Scientist: Let's begin with the two sequences.

Target, a phosphopantetheine-binding protein from the Bacillus cereus group, perhaps one domain of it: SSVAGVVEYEAPRNTVEEKLVSIWQDILDIENIGIQHNFFEIGGHSLKATTMVSRIHKELMVEIPLGQIFQAPTIKGIGEFINSTKESVYASIKKVKEQDYYPLSSAQRRLYILN

Starting binder, an 83-residue minibinder: DDDIYDKLRILLKDYRELYLEIKRNGFPVAEKAKELYNKFSEKFRKLADTDDDDEKDDIIDELEELTKAMDKVWIAVKKAKKA

Predicted starting complex, target first:
Amino acid sequence: SSVAGVVEYEAPRNTVEEKLVSIWQDILDIENIGIQHNFFEIGGHSLKATTMVSRIHKELMVEIPLGQIFQAPTIKGIGEFINSTKESVYASIKKVKEQDYYPLSSAQRRLYILN
Amino acid sequence: DDDIYDKLRILLKDYRELYLEIKRNGFPVAEKAKELYNKFSEKFRKLADTDDDDEKDDIIDELEELTKAMDKVWIAVKKAKKA
């Protein structure tokens, strides 16, 4: 591997990683952000991380605990977490539907009737 | 977009949970985490009680420095956890 102390630049590989680069650029006010850069080594800290988590929730519809940022402090790691979370939620939804049917229209109809 | 007060409130909750996790697991940084959590909590409470804008800004700066200190604790905990 390359010599010491400078993380090699690696460009975003997918749409999730591109969005994360944009979020980090806004939060850290830095242009050249690669997916292997460590948030806490390029100017990040917990307060800025709360902004990142909020942005991820709003823009990618994924809730990330702050501790996960410390577990995987790179765009690559965070993106992998986001993608695995989306797959897990989808699988859970399919499993529930296969066991029981849930008449969502019934729930909506009840709410309508109460008004 | 979010209010700085709301961001600090969220962070206080996360720091409380971090401290309790450190304590529960017996990590050696538990006393430092307790100290930092208590300082953060005290300064956050003072921020809520302060009317002067210049004093508020000073308290916010202190809270930011405490987040950097707590980050070091959090990173050390993650390095100490088994893979």

Scientist: Where does the binder sit?

Colleague: Its helices 1 and 3 lie against a patch of the target made of F40, H45, S46, L47, T50, T51, L66, G67, F70 and Q71. That patch mixes greasy side chains with small polar ones. S46 is the conserved serine that carries the phosphopantetheine arm in this protein family. Keep in mind that a structure prediction model supplies both the poses and the effects we discuss, and real binding may differ.

Scientist: The first mutant is I4Q + E64H. In helix 1, the binder's I4 packs against the target's L47. E64, in helix 3, has no lasting contact. How does the pair change affinity for the target?

Colleague: It probably lowers it, by a large margin, so the working design stays as it is. The model finds no pose it trusts, which leaves no new contacts to read. Polar glutamine is likely a poorer partner for L47 than isoleucine, but the two replacements can't be separated here.

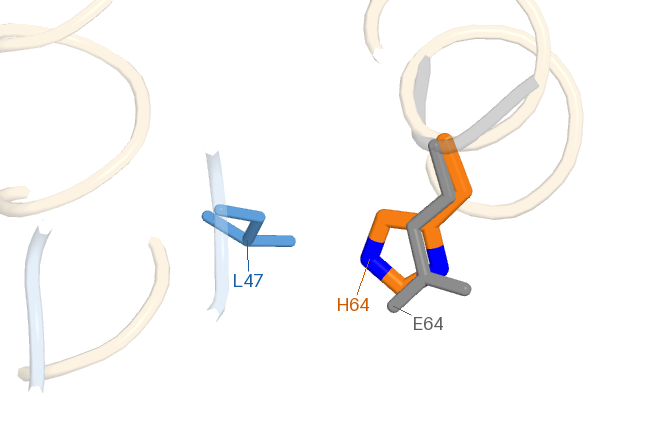
Close-up of E64H laid onto the earlier design's pose, with the old side chain gray, the new one orange and the target's L47 blue. Throughout, dashed lines are the polar contacts of just the one model drawn; the discussion ignores those that don't recur across predictions.

Scientist: Next is D14N + D71Q. The binder's D14 touches the target's L66. D71, in helix 3, touches F40, H45, S46 and F70 and hydrogen-bonds to S46, including its backbone. Is this a neutral change as far as binding goes?

Colleague: No, it's predicted to be strongly detrimental, and neither replacement is kept. The mutant has no reliable pose. Both replacements remove a negative charge, and D71 has the richer set of contacts to lose, but the pair alone can't assign the blame.

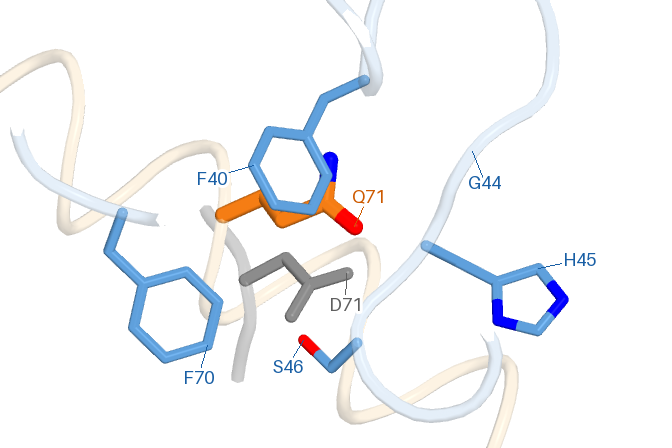
Close-up of D71Q with the target's F40, G44, H45, S46 and F70.

Scientist: Now K68A alone. K68 is in helix 3 and packs against the target's H45. Is predicted binding preserved, improved or reduced?

Colleague: Reduced, plainly though not drastically, so K68 stays. A68 has no steady contact with the target, probably because alanine is too short to reach H45. The binder's K7 picks up contact with T50, which doesn't seem to compensate.

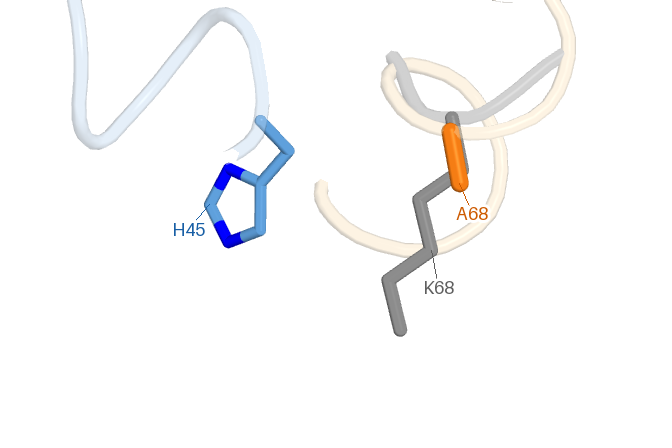
Close-up of K68A beside the target's H45.

Scientist: Then D2E + L8P, both in helix 1. D2 hydrogen-bonds to the target's S54 and forms a salt bridge with K58, while L8 packs on L47. Your verdict: tighter, looser or same binding?

Colleague: Looser, by prediction, and the working design is unchanged. E2 loses both polar contacts. P8 still rests on L47, and the binder's T67 gains S46 and L47, but I4 lets go of L47 and Y15 loses S46. Proline tends to disturb helices, which may contribute, though D2E came along with it.

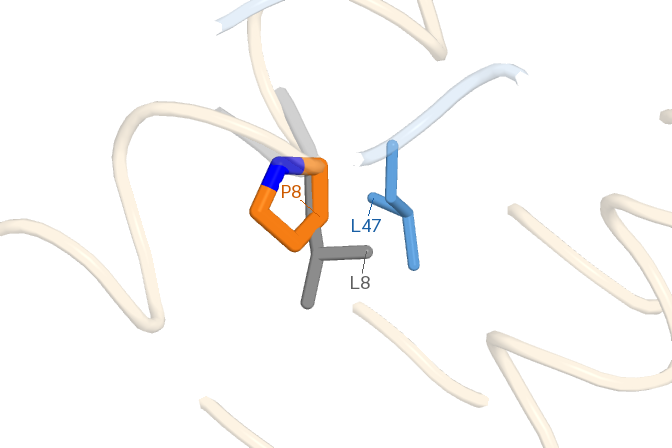
Close-up of L8P beside the target's L47.

Scientist: What about T67A? T67 is in helix 3 and only grazes the target's H45, S46 and L47. Up, down or flat for predicted binding?

Colleague: Up. The mutant becomes the working design, so A67 is carried forward. A67 makes just a slight contact with S46, while K7 now also packs against T51. Alanine is smaller and less polar than threonine, which may suit this close spot better.

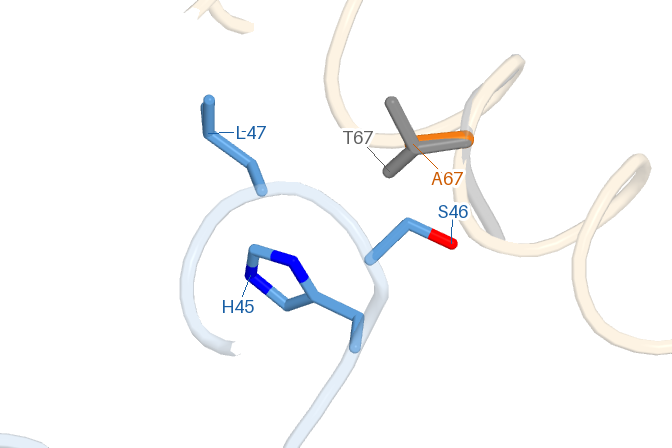
Close-up of T67A with the target's H45, S46 and L47.

Scientist: With A67 in place, take I10F + Y15L in helix 1. I10 lightly touches the target's T50. Y15 packs on S46 and hydrogen-bonds to it. Does the pair hurt or help the binder's grip?

Colleague: It hurts, and badly, according to the model, so both old residues remain. No dependable pose emerges. Leucine can't make a side-chain hydrogen bond to S46, a likely part of the problem, but the larger F10 may matter too.

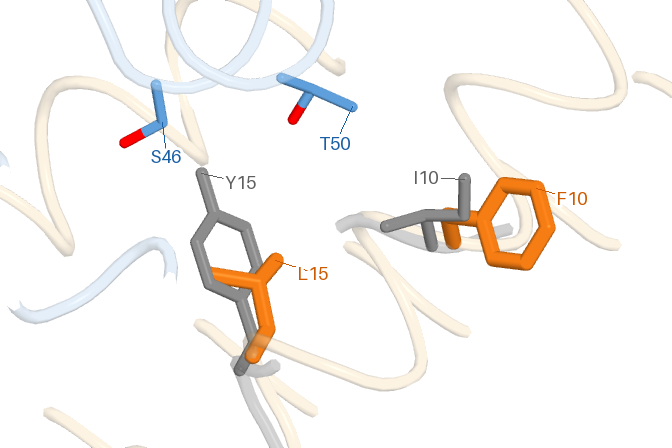
Close-up of I10F and Y15L laid onto the earlier design's pose, with the target's S46 and T50.

Scientist: Next, L11M + K68N. The binder's L11 packs on the target's S46 and L47, and K68 packs on H45. How does this mutant change affinity?

Colleague: It probably lowers it a great deal, and the working design keeps L11 and K68. Again the model can't place the mutant convincingly. Asparagine is shorter than lysine and may fall short of H45, but the share owed to L11M is unknown.

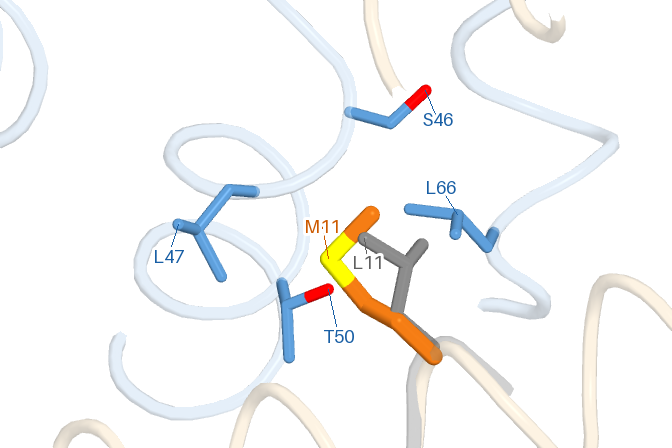
Close-up of L11M laid onto the earlier design's pose, with the target's S46, L47, T50 and L66.

Scientist: Consider W74I on its own. W74 is in helix 3 and covers the target's L66, G67 and F70. Is it neutral as far as binding goes?

Colleague: Yes, roughly neutral by prediction, and the working design keeps W74. I74 holds on to F70 but gives up L66 and G67, and D71 loses its contact with H45. Isoleucine is smaller yet still nonpolar, so keeping F70 covered may be enough to hold the level.

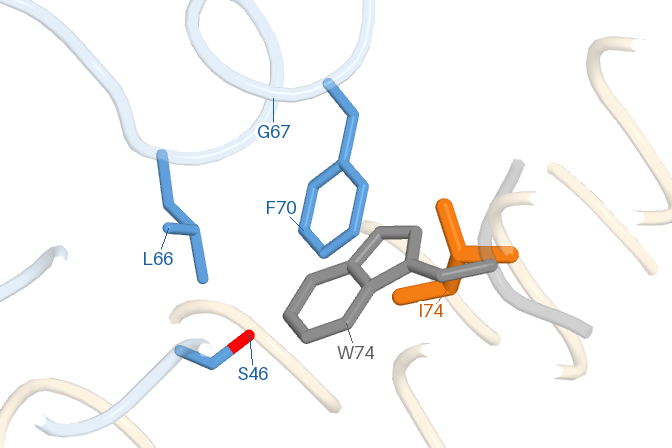
Close-up of W74I with the target's S46, L66, G67 and F70.

Scientist: Y15L now comes alone. Y15 packs on the target's S46 and hydrogen-bonds to it. Is predicted binding preserved, improved or reduced?

Colleague: Reduced, severely, so Y15 stays. The model offers no pose worth reading. With no other replacement present, the loss belongs to this position, and the likely reason is that leucine lacks the hydroxyl that tyrosine offers S46.

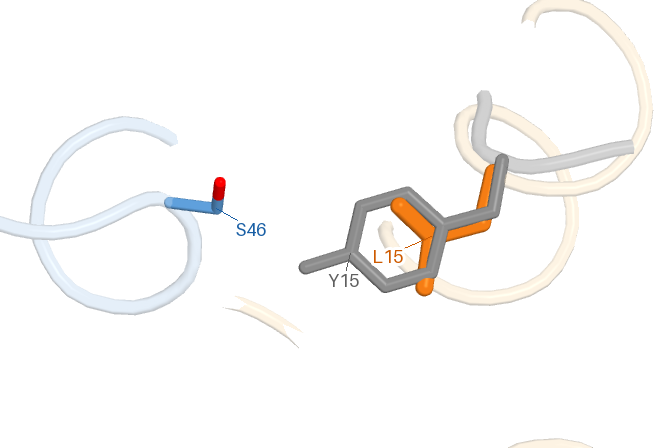
Close-up of Y15L laid onto the earlier design's pose, beside the target's S46.

Scientist: Then K7N + D53E. K7, in helix 1, packs on the target's T50 and T51 and hydrogen-bonds to T51. D53, at the start of helix 3, has no steady contact. Tighter, looser or same?

Colleague: Tighter, the model suggests, and both replacements join the working design. N7 keeps the hydrogen bond to T51 and still packs on T50, while Y15 keeps its hydrogen bond to S46 but no longer packs there. A short polar side chain seems well suited to the two threonines, though D53E may share in the gain.

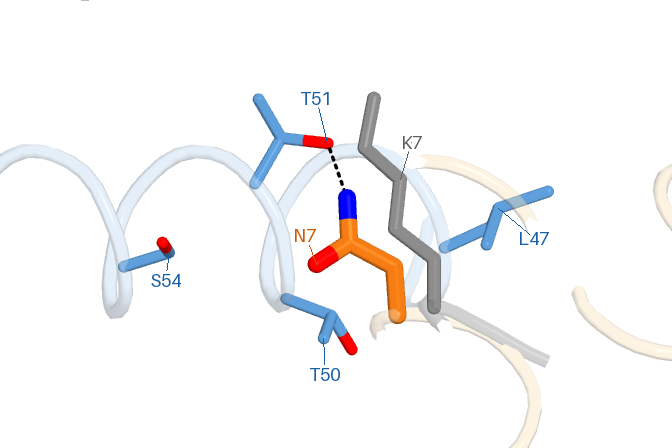
Close-up of K7N with the target's L47, T50, T51 and S54.

Scientist: On that new background, E64D + K68G. Both old residues are in helix 3, and both now pack on the target's H45. Up, down or flat?

Colleague: Down, far down by prediction, so E64 and K68 are retained. The mutant has no pose to rely on. Both new residues are shorter, which probably leaves H45 less covered. The pair doesn't show which replacement costs more.

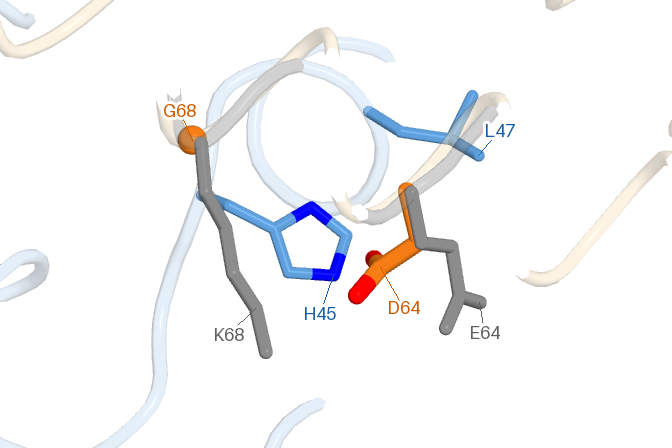
Close-up of E64D and K68G laid onto the earlier design's pose, with the target's H45 and L47.

Scientist: L8P returns, this time with Y15I. L8 packs on the target's L47, and Y15 hydrogen-bonds to S46. Does this hurt or help?

Colleague: It is expected to hurt a lot, and neither replacement is taken up. No credible pose comes back. Isoleucine, like leucine, can't replace tyrosine's hydrogen bond to S46, which fits the earlier loss with Y15L, but L8P may add its own cost.

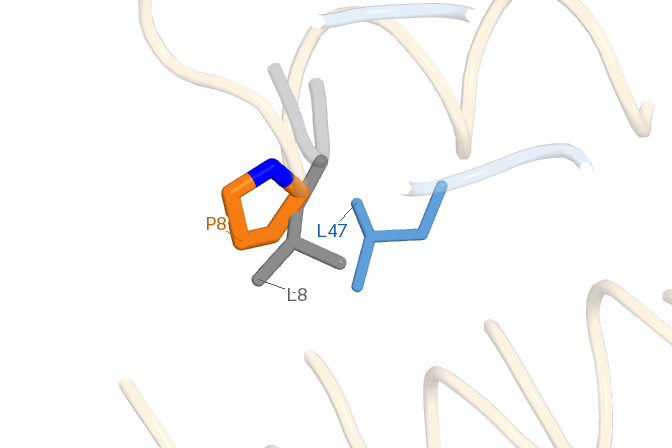
Close-up of L8P laid onto the earlier design's pose, beside the target's L47.

Scientist: And D71Q without a partner? D71 still touches the target's F40, H45, S46 and F70, with its hydrogen bonds to S46 and that residue's backbone. How does affinity change?

Colleague: It probably drops sharply, so D71 stays. The pose is again too uncertain to interpret. This time the effect is isolated: glutamine is polar but longer and uncharged, and it seems unable to stand in for aspartate here.

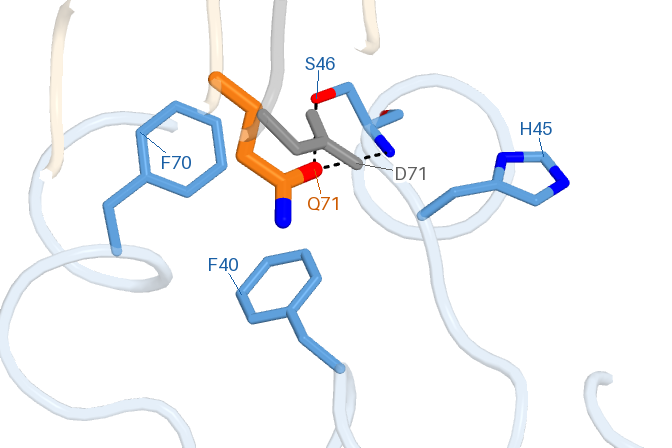
Close-up of D71Q with the target's F40, H45, S46 and F70.

Scientist: L18F + E21S sits further along helix 1, where neither old residue steadily touches the target. Is it a neutral change for binding?

Colleague: No, it's predicted to be beneficial, and both replacements enter the working design. F18 and S21 don't touch the target either, so the contacts don't explain the gain. Nor can it be divided between the two.

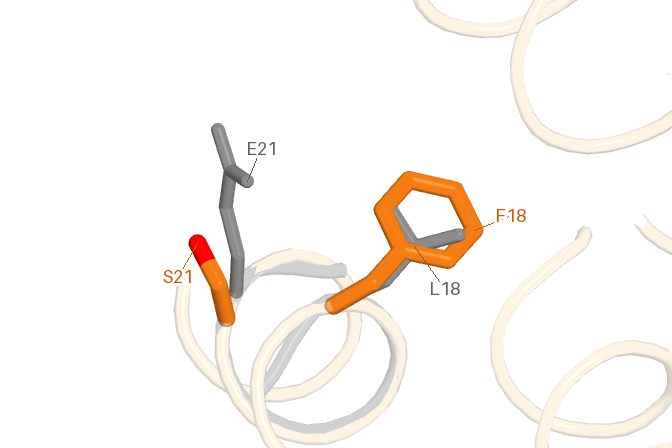
Close-up of L18F and E21S, with no target residue near enough to be drawn.

Scientist: Next is K72P, in the middle of helix 3. K72 has no steady target contact. Is predicted binding preserved, improved or reduced?

Colleague: Reduced, and heavily, so K72 remains. P72 makes no contact, yet I4 packs on L47 and K82's side chain hydrogen-bonds to the backbone of Q71. Contacts alone would not foretell the loss. Proline commonly breaks helices, so damage to helix 3 itself is a plausible cause.

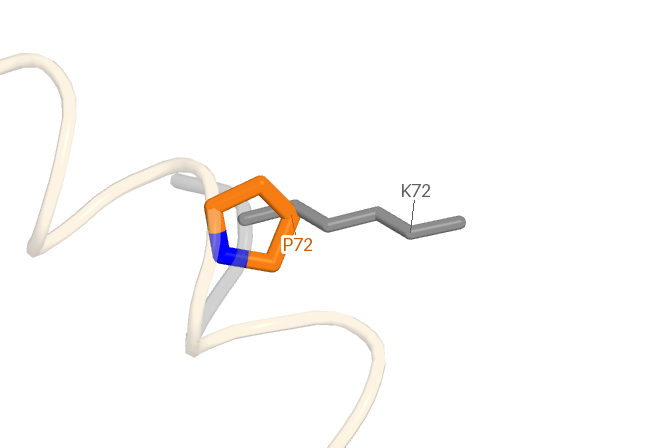
Close-up of K72P, with no target residue near enough to be drawn.

Scientist: Position 67 comes up again with A67L. A67 brushes the target's H45, S46 and L47. Tighter, looser or same?

Colleague: Much looser, by prediction, and A67 is kept. L67 does pack on L47, and so does I4, but the binder shifts: D14 loses L66, and D71 loses F40 and H45. Leucine is much larger than alanine and probably crowds this spot.

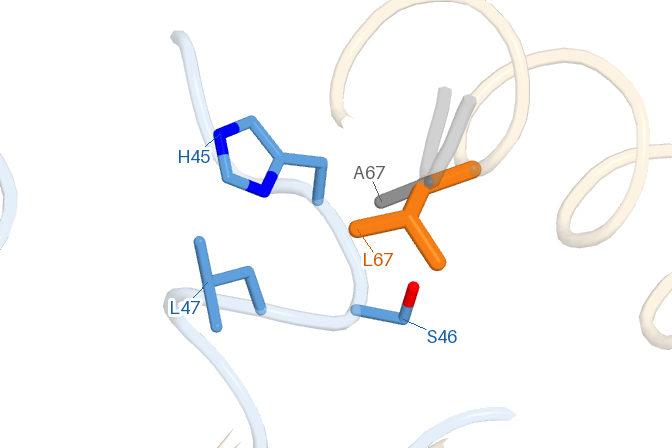
Close-up of A67L with the target's H45, S46 and L47.

Scientist: Now E64R + I75V, both in helix 3. E64 packs on the target's H45, and I75 packs on F40 and F70. Up, down or flat?

Colleague: Down, by a wide margin in the model, and the working design stands. The mutant gets no firm pose. E64R reverses a charge beside H45, while valine is slightly smaller than isoleucine. Either could matter, and the pair doesn't say which.

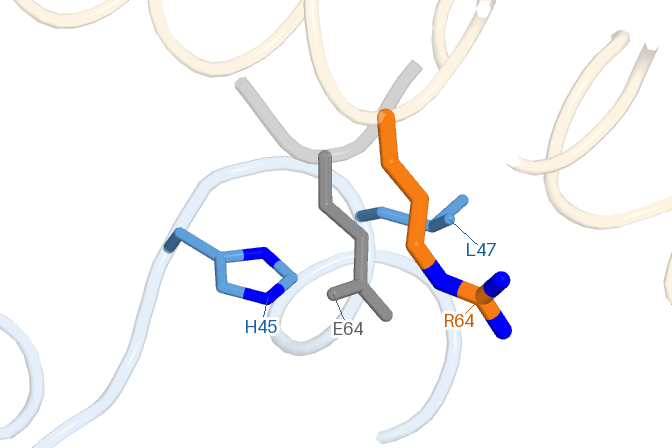
Close-up of E64R with the target's H45 and L47.

Scientist: What of L8V + I75Y? L8 packs on the target's L47, and I75 on F40 and F70. Does it hurt or help?

Colleague: It hurts badly, the predictions say, so L8 and I75 stay. V8 still packs on L47, and I4 joins it there. But Y75 merely skims F40 and F70, D71 loses F40 and H45, and Y15 loses its hydrogen bond to S46. Tyrosine's extra bulk may fit poorly at 75, though L8V is not cleared.

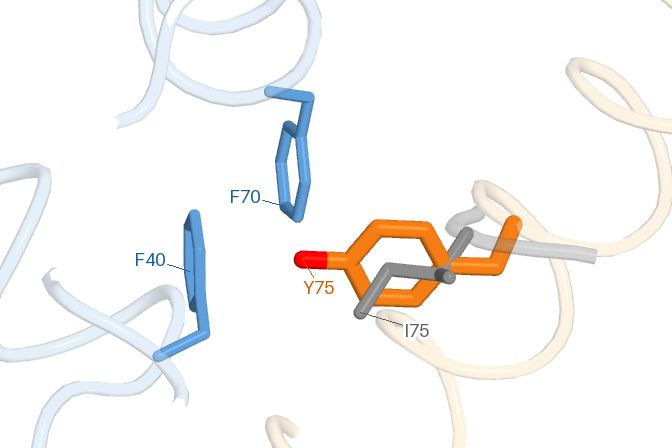
Close-up of I75Y with the target's F40 and F70.

Scientist: Then K78V, near the end of helix 3. K78 packs on the target's F70, and its side chain hydrogen-bonds to that residue's backbone. How does affinity change?

Colleague: It probably rises, and V78 is carried forward. The hydrogen bond goes, but V78 packs on both F70 and Q71. A nonpolar side chain likely suits the face of F70 better than a charged one.

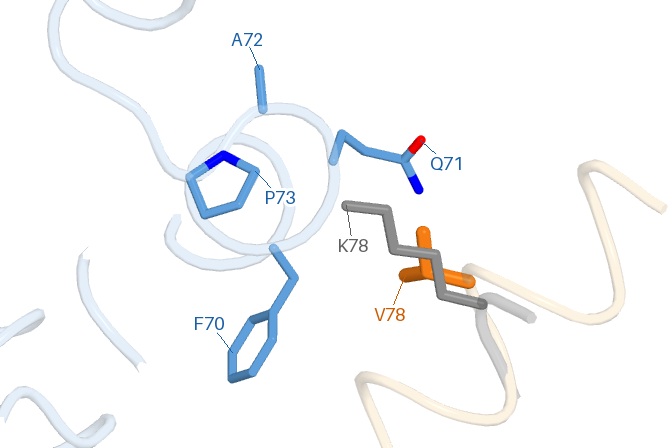
Close-up of K78V with the target's F70, Q71, A72 and P73.

Scientist: Where does that leave the working design?

Colleague: It is the best of the series, predicted to be far better than the start, and it carries T67A, K7N, D53E, L18F, E21S and K78V.

Final design: DDDIYDNLRILLKDYREFYLSIKRNGFPVAEKAKELYNKFSEKFRKLADTDDEDEKDDIIDELEELAKAMDKVWIAVVKAKKA

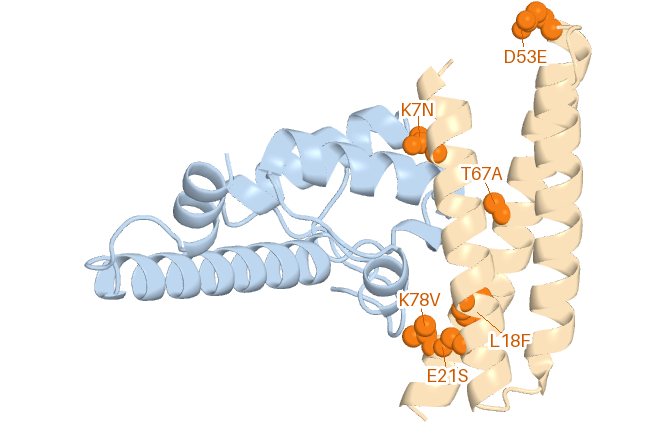
The whole final complex, target pale blue and binder pale orange, with the side chains that differ from the start as orange spheres.

Scientist: So what does this target want from a binder?

Colleague: The predictions favor an acidic anchor above all: D71 against S46, since glutamine fails there even alone. They also favor tyrosine at 15 for its hydrogen bond to S46, where leucine alone fails and isoleucine fails in company.

Around those anchors, the target's greasy residues call for nonpolar cover: I4, L8 and L11 on L47, I75 on F40 and F70, and V78 on F70. The evidence at 4, 8, 11 and 75 comes only from paired replacements, so it is softer. Position 74 tolerates isoleucine as well as tryptophan.

Scientist: And the polar edge?

Colleague: A short polar residue at 7 appears to suit T50 and T51, with the caveat that D53E came with it. Lysine at 68 is favored beside H45. E64 sits there too, but it was only ever replaced together with another residue.

As for what to avoid, keep position 67 small, because leucine there seems to push the binder out of place, and keep proline out of the middle of helix 3. Residues far from the target can matter as well: L18F + E21S is predicted to help, for reasons the contacts don't reveal.